The target was a DUF3261 domain-containing protein from Halopseudomonas.

Target sequence: MLKRALGGLLLALWLSGCVMQPAPAPSLAALPVAPAQTLQLRFEHAGETHLMIGVLRRDTDSLRLALLSPQGQRLLSWQRDASGAHMESAVWQPPFDAEWLGSRLAWSLWPAEALHQAFAGSRWTLQGSPQQRAIYYRKQLIAKVKMDGHCRLIDDLDAGYQLTITVADAARNTMPCPSF

Starting minibinder sequence: DIVEEIKEVLQELEEVAKYFFGGEPVEERGFLVDFIFEPNDPEDKEALKTVLFIIFGNLLEILEKMKDDEDAKELYEEVLEKRDEFEELVEENQ

This is the structural model for those sequences.
């Protein structure tokens, strides 16, 4: 009984230590100040699909995101500032944390140069082209990103999530993004 | 109940639209006003227009699929009316 419990504890500690470094985020100073962007998001996990409207704003000292249901209900707010990434849930309990959301937004929406700078000196690397990105932790492929016009498709191989982001405009004439 | 959720959202959308484009005060600033949008920023007003038109379109699409619900039919007409009012409000304040 005691020997089995000790062996299980030691194994759990070793497995946890290999995967736990969060991906560095680009500095706020490295990102351009931009107007609010309207995003349509399709989050897929475990056979479930969640549709959301996102409004993303970059200010001088913060990056902020509001997520809404397709009907316009407040789902959560997210922000990143000098103290890190934070979330406030209003109606919905997301299956992800603030750091996860921030990283996947950055990998899909930000310039490769900003990501290279953020990853420098860490165990994270970015490889790819203007249309495709592969994100590694050490030698493990964590995520693939496809970028095609107004579409960003993130396949999170480590967590088993898929996120499709469509940058919307006021004309309401958005072409559908490909599905995975 | 989806009909009641839509009624609540529609009321909030109207208040936000009147605040940004109609010059009417709000007693309690909502999530979008406090967190994302600055009322005096022209680019934020453009982003808000985009969000509201997407939501109006989504609401109409949801209600159109509820063929046999009489409350949904009434609400569909109300959403159309509110969208038209919003379009007029935006045009008057350009």
């Amino acid at each position: 009984m005691l020997k089995r419990a000790l062996g299980g504890l030691l194994l759990a500690l070793w497995l946890s230590g290999c995967v736990m470094q969060p991906a560095p985020a680009p500095s706020l100073a490295a990102l351009p100040v931009a107007p609010a962007q309207t995003l349509q998001l399709r989050f897929e996990h475990a056979g479930e699909t969640h549709l959301m409207i996102g409004v993303l704003r970059r200010d001088t000292d913060s990056l902020r995101l509001a997520l809404l249901s397709p009907q316009g209900q407040r789902l959560l707010s997210w922000q990143r500032d000098a103290s890190g990434a934070h979330m406030e849930s209003a109606v919905w309990q997301p299956p992800f944390d603030a750091e996860w959301l921030g990283s996947r937004l950055a990998w899909s929406l930000w310039p490769a140069e900003a990501l290279h700078q953020a990853f420098a000196g860490s165990r994270w690397t970015l490889q790819g082209s203007p249309q495709q990105r592969a994100i590694y932790y050490r030698k493990q492929l964590i995520a693939k990103v496809k970028m095609d016009g107004h579409c960003r498709l993130i396949d999170d191989l480590d967590a088993g999530y898929q996120l499709t982001i469509t940058v919307a405009d006021a004309a309401r004439n958005t072409m559908p993004c490909p599905s995975f | 109940d989806i009909v009641e959720e839509i009624k609540e959202v529609l009321q909030e959308l109207e208040e936000v639209a009147k605040y940004f484009f109609g010059g009417e005060p709000v007693e309690e600033r909502g999530f979008l006003v406090d967190f994302i949008f600055e009322p005096n920023d022209p680019e934020d007003k453009e982003a808000l227009k985009t969000v509201l038109f997407i939501i109006f379109g989504n609401l109409l699409e949801i209600l159109e699929k509820m063929k046999d619900d009489e409350d949904a039919k009434e609400l569909y007409e109300e959403v159309l009316e509110k969208r038209d009012e919003f379009e007029e409000l935006v045009e008057e304040n350009q």

All structures and binding effects described here were computed, and none was measured.

The p.Asp44Gln + p.Ala47Leu variant was predicted to bind more weakly than the starting design, which remained the incumbent. In binder helix 3, Asp44 had formed a salt bridge with target Arg57, which the neutral Gln only grazed. Leu47 reached beyond target Ala36 to Gln37, Thr38 and Val55, but binder Phe35 lost its backbone hydrogen bond to target Arg64. The added packing apparently did not offset the lost polar interactions.

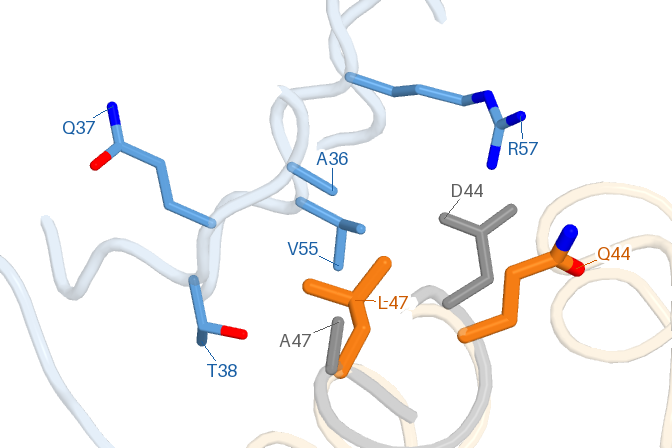
p.Ala47Leu and p.Asp44Gln near target Ala36, Thr38 and Arg57, with old side chains gray, new ones orange and target residues blue. Here and below, any dashes link polar atoms that lie close in one sampled model; some don't hold up in repeat predictions, and the text doesn't count them.

The p.Glu43Asp + p.Val51Leu + p.Phe53His form performed better in the predictions and became the incumbent. In helix 3, Val51 had touched only target Thr38, whereas Leu also reached Ile53, Val55 and Leu68, a hydrophobic patch on the target's strands. Asp43 stayed against target Pro35, His53 gave up the Phe contact with target Arg172, and binder Asp44 gained a hydrogen bond to the target Ala36 backbone. Better filling of the patch was a plausible cause, although no substitution was tested alone.

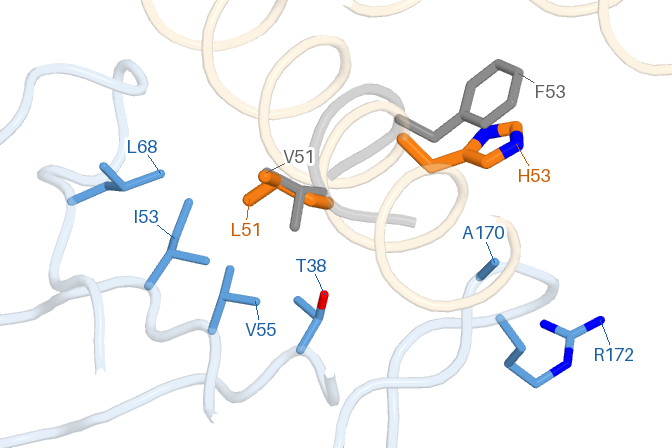
p.Val51Leu and p.Phe53His with target Thr38, Ile53, Val55, Leu68 and Arg172.

The effect of p.Ile2Leu + p.Ile54Tyr + p.Asn58Val was to weaken predicted binding. Leu2 packed more fully on target Gln71, and Tyr54 added a hydrogen bond to target Gln40 and contact with Arg172. Val58 still touched target Pro70 but lacked the amide through which Asn had hydrogen-bonded to its backbone. That loss may have outweighed the gains.

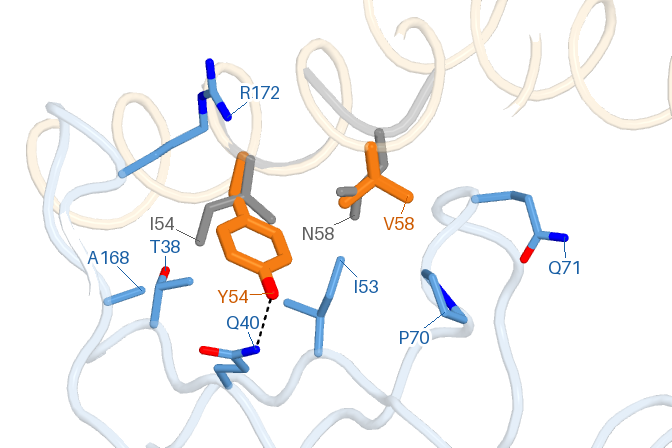
p.Ile54Tyr and p.Asn58Val with target Gln40, Ile53, Pro70 and Arg172.

For p.Phe35Leu + p.Glu38Ile + p.Asp44Pro, computed binding was weaker than the incumbent's. Phe35, in helix 2, had spread over target Arg64, Ala66, Ser77 and Gln79, while the smaller Leu hardly reached Arg64. Ile38 preserved a contact with target Arg57, but the salt bridges to that arginine from binder Asp41 and Asp44 both disappeared. Lost aromatic packing and lost charge pairing could each have contributed.

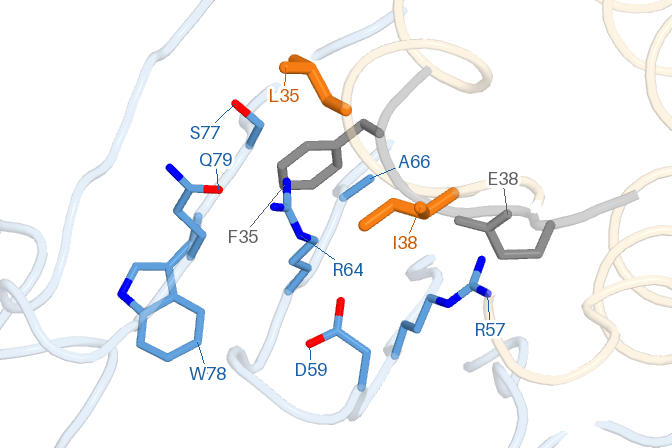
p.Phe35Leu and p.Glu38Ile with target Arg57, Arg64, Ala66, Ser77 and Gln79.

Against the target, p.Glu5Gln + p.Thr50Ile + p.Ile55Val was predicted to perform on a par with the incumbent and was not retained. Gln5 and Val55 kept their predecessors' contacts with target Gln73 and Gly72, respectively. Ile50 covered much the same surface as Thr but dropped a hydrogen bond to the target Ala170 backbone, suggesting that this bond was dispensable.

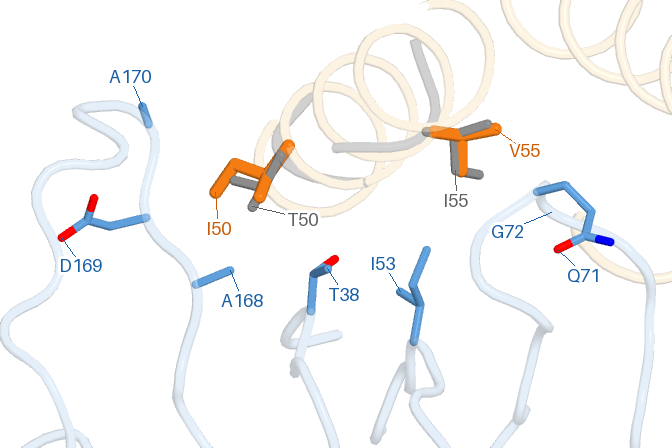
p.Thr50Ile and p.Ile55Val with target Thr38, Gly72, Ala168, Asp169 and Ala170.

Introducing p.Val9Trp + p.Asp43Ser + p.Leu51Pro greatly weakened predicted binding. In helix 1, Trp9 touched target Gln73 in place of Gln71 and Gly72, while Ser43 stayed on target Pro35. Pro51 no longer reached target Ile53 or Leu68. Proline also lacks the backbone NH needed within a helix, so it may have disturbed helix 3 as well as underfilling the patch.

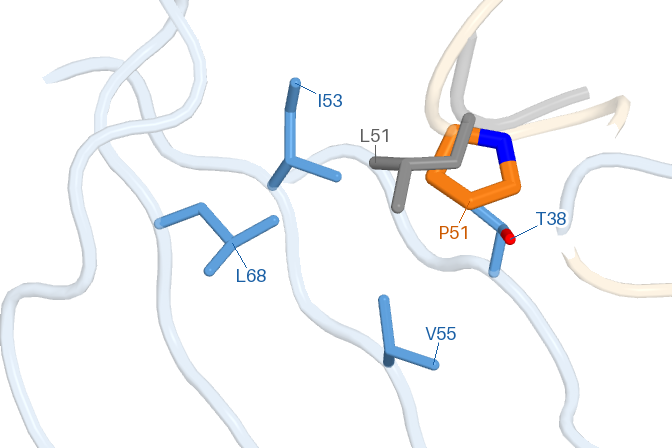
p.Leu51Pro with target Thr38, Ile53, Val55 and Leu68.

The modelled binding of p.Ile2Thr + p.Asn58Ile was far weaker than the incumbent's. Thr2 lost an already marginal contact with target Gln71. Ile58, like Val before it, rested on target Pro70 without hydrogen-bonding to its backbone. Together, the two variants suggested that nonpolar packing could not replace the Asn amide.

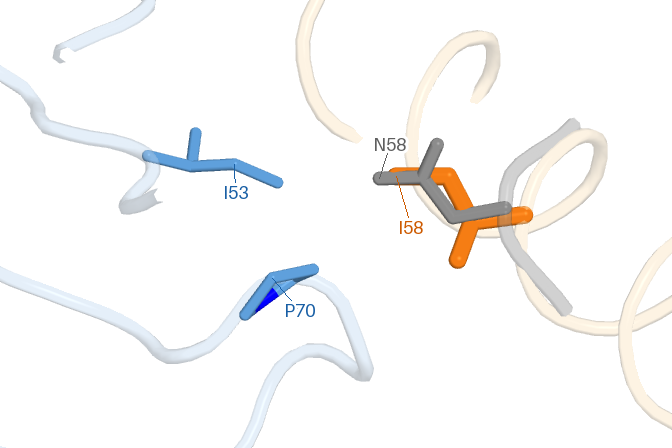
p.Asn58Ile with target Ile53 and Pro70.

The p.Asp44Glu + p.Leu51Trp form fared far worse than the incumbent in the predictions. Glu44 preserved the salt bridge with target Arg57 but lost the hydrogen bond to the Ala36 backbone. Trp51 retained target Thr38, Val55 and Leu68 but not Ile53. These modest changes did not fully explain the drop, although the rigid indole may have fitted poorly where Leu had sat.

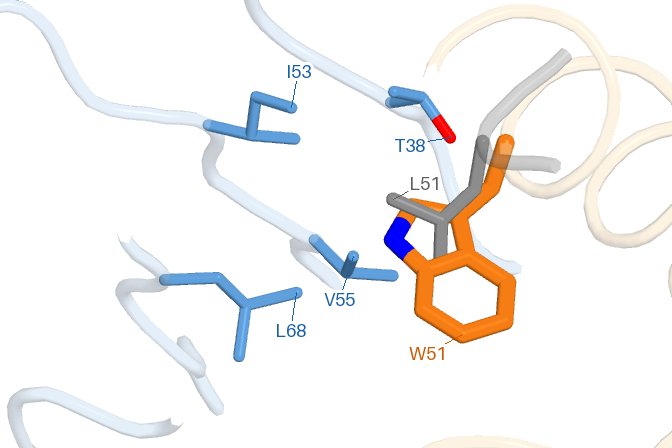
p.Leu51Trp with target Thr38, Ile53, Val55 and Leu68.

Combining p.Phe35Tyr + p.Ile36Val + p.Ile54Lys sharply reduced predicted binding. Tyr35 kept the backbone hydrogen bond to target Arg64 but packed only on Ser77. The shorter Val36 held target Val55 and touched Arg57 but left Arg64 and Ala66, and binder Phe31 also lost contacts. Lys54 exchanged packing on target Ile53 for a hydrogen bond to Gln40. Looser seating of helix 2 on the strands was a likely contributor.

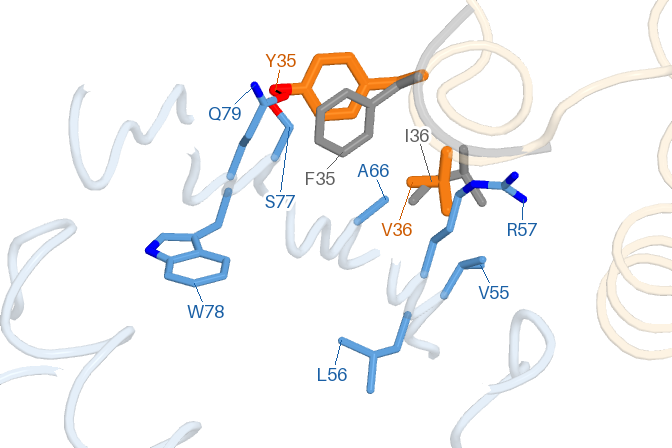
p.Phe35Tyr and p.Ile36Val with target Val55, Arg57, Ala66, Ser77 and Gln79.

For p.Phe35Arg + p.Ile36Lys + p.Ala47Gly, binding was computed to be far weaker than the incumbent's. Arg35 made no persistent target contact. Lys36 gained a backbone hydrogen bond to target Arg57 but left Val55 and Ala66 and brought its positive charge close to Arg64. Gly47 lost Ala's packing on target Ala36 and Gln37. Cationic side chains appeared ill suited to a nonpolar surface bordered by arginines.

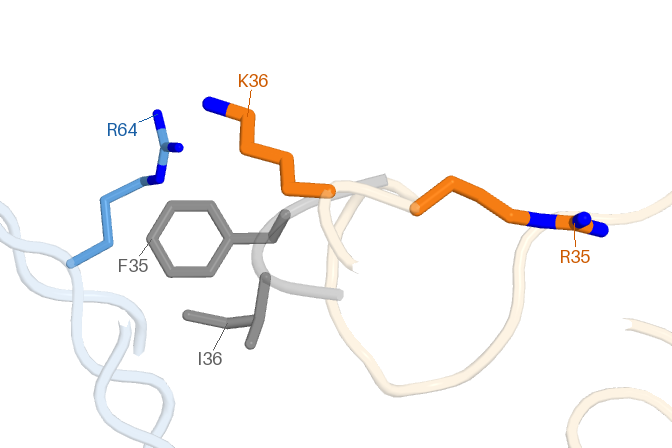
p.Ile36Lys and p.Phe35Arg near target Arg64, with the old binder superposed on the new pose.

The p.Phe37Leu + p.Ile54Gln form was predicted to perform about as well as the incumbent and was not kept. Leu37, in the loop after helix 2, held target Val55 but lost Ala36. Gln54 left target Ile53, touched Ala168 and hydrogen-bonded to Gln40 and the Asp169 backbone. These polar contacts may have compensated for the lost packing.

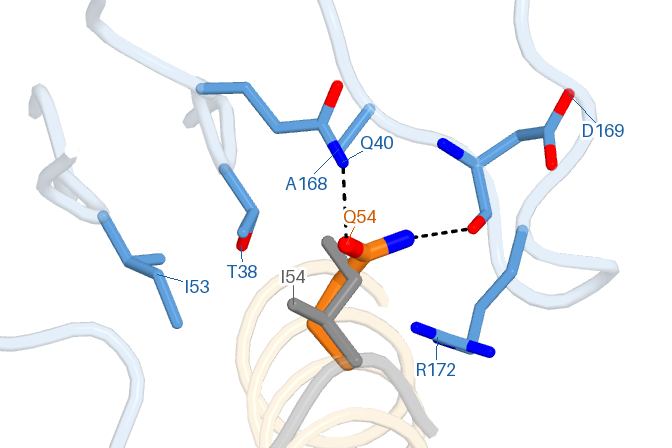
p.Ile54Gln with target Gln40, Ile53, Ala168 and Asp169.

The p.Asp41Trp + p.Leu51Gln + p.Ile55Leu substitutions greatly weakened predicted binding. The variant could not be placed reliably on the target, so its contacts were unknown. Trp41 removed a charge that had paired with target Arg57, Gln51 replaced the residue on the hydrophobic patch with a polar one, and Leu55 reshaped the side chain that had faced target Gly72. Any of these could have contributed.

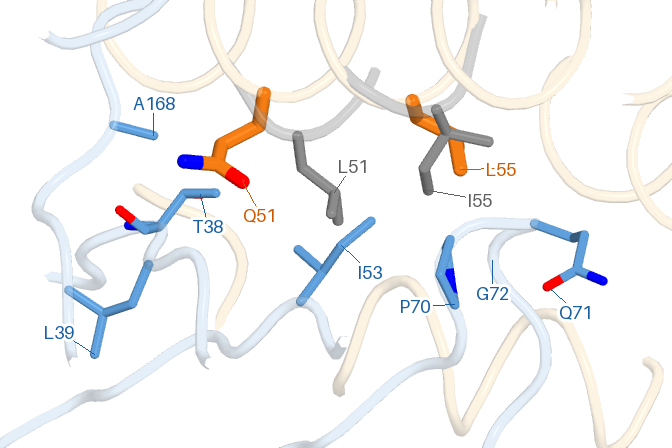
p.Leu51Gln and p.Ile55Leu near target Thr38, Ile53 and Gly72, with the variant superposed on the earlier design's pose.

The computed binding of p.Phe31Tyr + p.Ile36Met was comparable to that of the incumbent, which stood. Tyr31 kept target Ser77 but lost Ala66, Leu68 and Arg74. Met36 preserved Ile's contacts and extended to target Leu56 and Arg57, although binder Asp41 lost its salt bridge. Position 36 thus seemed to accept another hydrophobic side chain of sufficient reach.

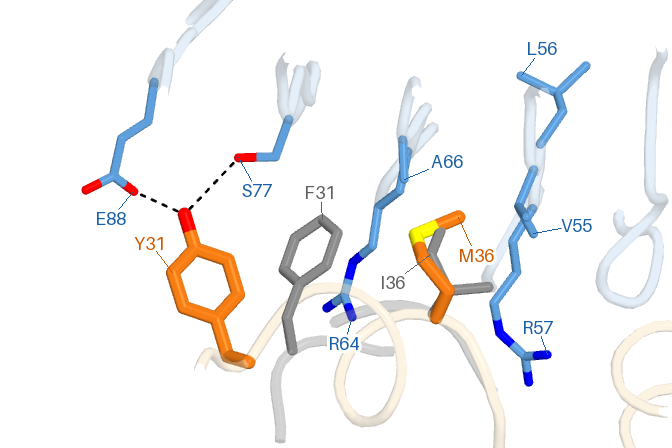
p.Ile36Met and p.Phe31Tyr with target Val55, Leu56, Arg57, Arg64, Ala66 and Ser77.

Against the target, p.Asp34Val + p.Leu59Gln was predicted to perform better and became the incumbent. Val34, like Asp, only brushed target Arg64. In helix 3, Gln59 retained Leu's packing on target Gln71 and added a hydrogen bond to its backbone, while binder Ile2 and Ile6 also settled against that residue. An amide suited to the loop's exposed backbone was the likelier source of the gain, though it was not isolated.

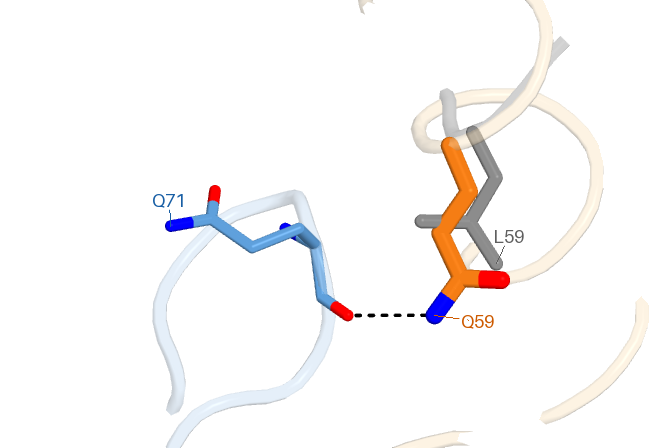
p.Leu59Gln with target Gln71.

Adding p.Val9Phe + p.Ile62His weakened predicted binding. Phe9 kept target Gly72 but lost Gln73, and His62 scarcely touched target Gln71, on which Ile had packed. Binder Glu5 also lost its hydrogen bond to Gln71. The rings probably fitted around this loop less closely than the aliphatic side chains had.

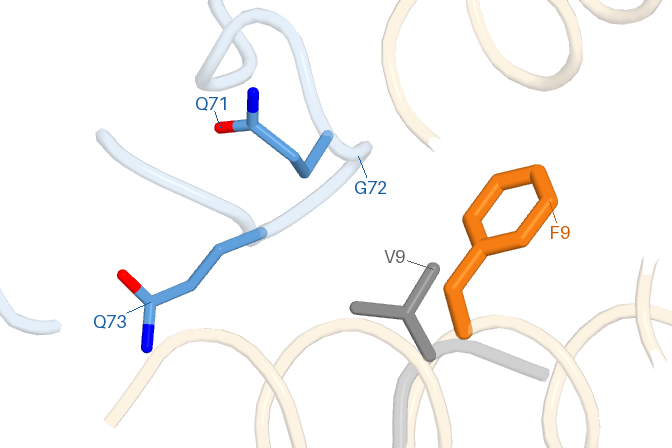
p.Val9Phe with target Gln71, Gly72 and Gln73.

Binding of p.Ile36Gln + p.Leu51Lys + p.Ile62Leu was predicted to be far weaker than the incumbent's. Gln36 retained only target Val55, Lys51 lost target Leu68, and Leu62 stayed on target Gln71. A new salt bridge between binder Glu12 and target Arg74 did not make up the deficit. Placing polar groups on the hydrophobic patch was the probable cost.

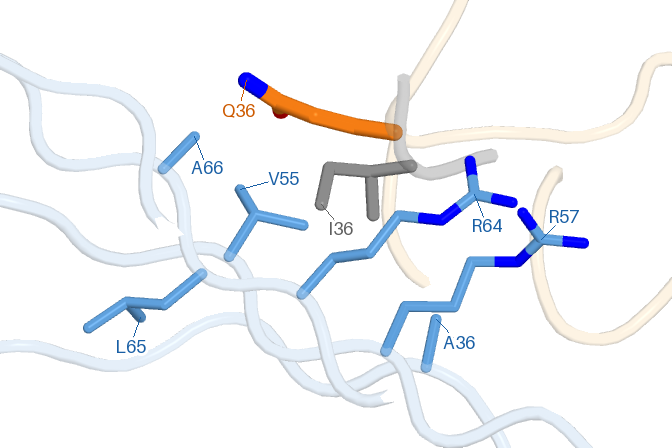
p.Ile36Gln with target Val55, Arg64, Leu65 and Ala66.

The p.Glu5Gln + p.Asp43Glu + p.Glu46Lys form roughly matched the incumbent in the predictions and was not adopted. Gln5 kept the hydrogen bond to target Gln71, Glu43 stayed on target Pro35, and position 46 made no lasting target contact before or after. The interface thus appeared not to need a negative charge at position 5 or 46.

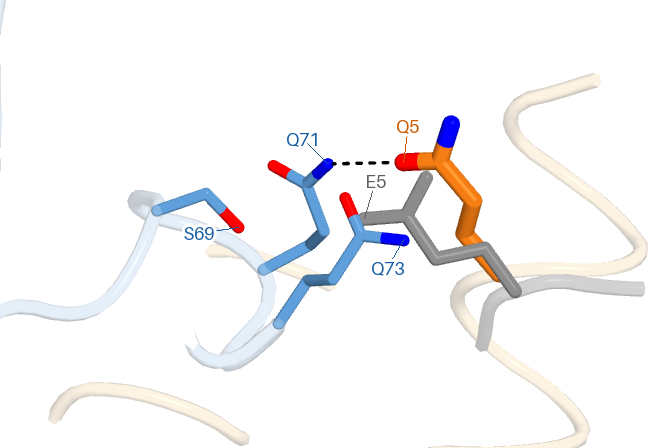
p.Glu5Gln with target Ser69, Gln71 and Gln73.

The best design carried p.Asp34Val + p.Glu43Asp + p.Val51Leu + p.Phe53His + p.Leu59Gln. It had a confidently modelled interface and was predicted to bind far better than the starting design.

Final sequence: DIVEEIKEVLQELEEVAKYFFGGEPVEERGFLVVFIFEPNDPDDKEALKTLLHIIFGNQLEILEKMKDDEDAKELYEEVLEKRDEFEELVEENQ

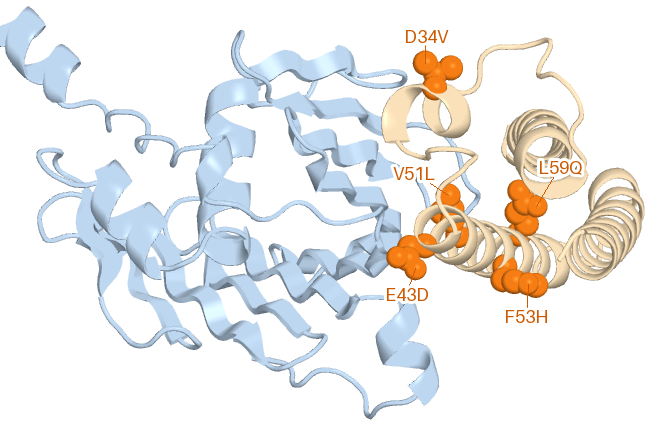
The final complex, with the target pale blue, the binder pale orange and side chains differing from the start as orange spheres.

Overall, the predictions favored nonpolar packing on the target's strands: binder Leu51 on target Thr38, Val55 and Leu68, Ile or Met at binder position 36 on Val55 and Ala66, and binder Phe35 across Arg64, Ser77 and Gln79. Beside this core, they favored binder Asp44, supported by Asp41, paired with target Arg57. At the target's Pro70–Gln73 loop, they favored the amides of binder Asn58 and Gln59 for backbone hydrogen bonds, flanked by aliphatic residues at binder positions 9 and 62. Binder positions 5, 37, 43, 46 and 50 tolerated some change.

Because substitutions were always combined, the features to avoid remained inferences. They were polar or charged residues at binder positions 36 and 51, Val at 36, Pro or Trp at 51, aromatic residues at 9, and replacement of Phe35, Asp44 or Asn58.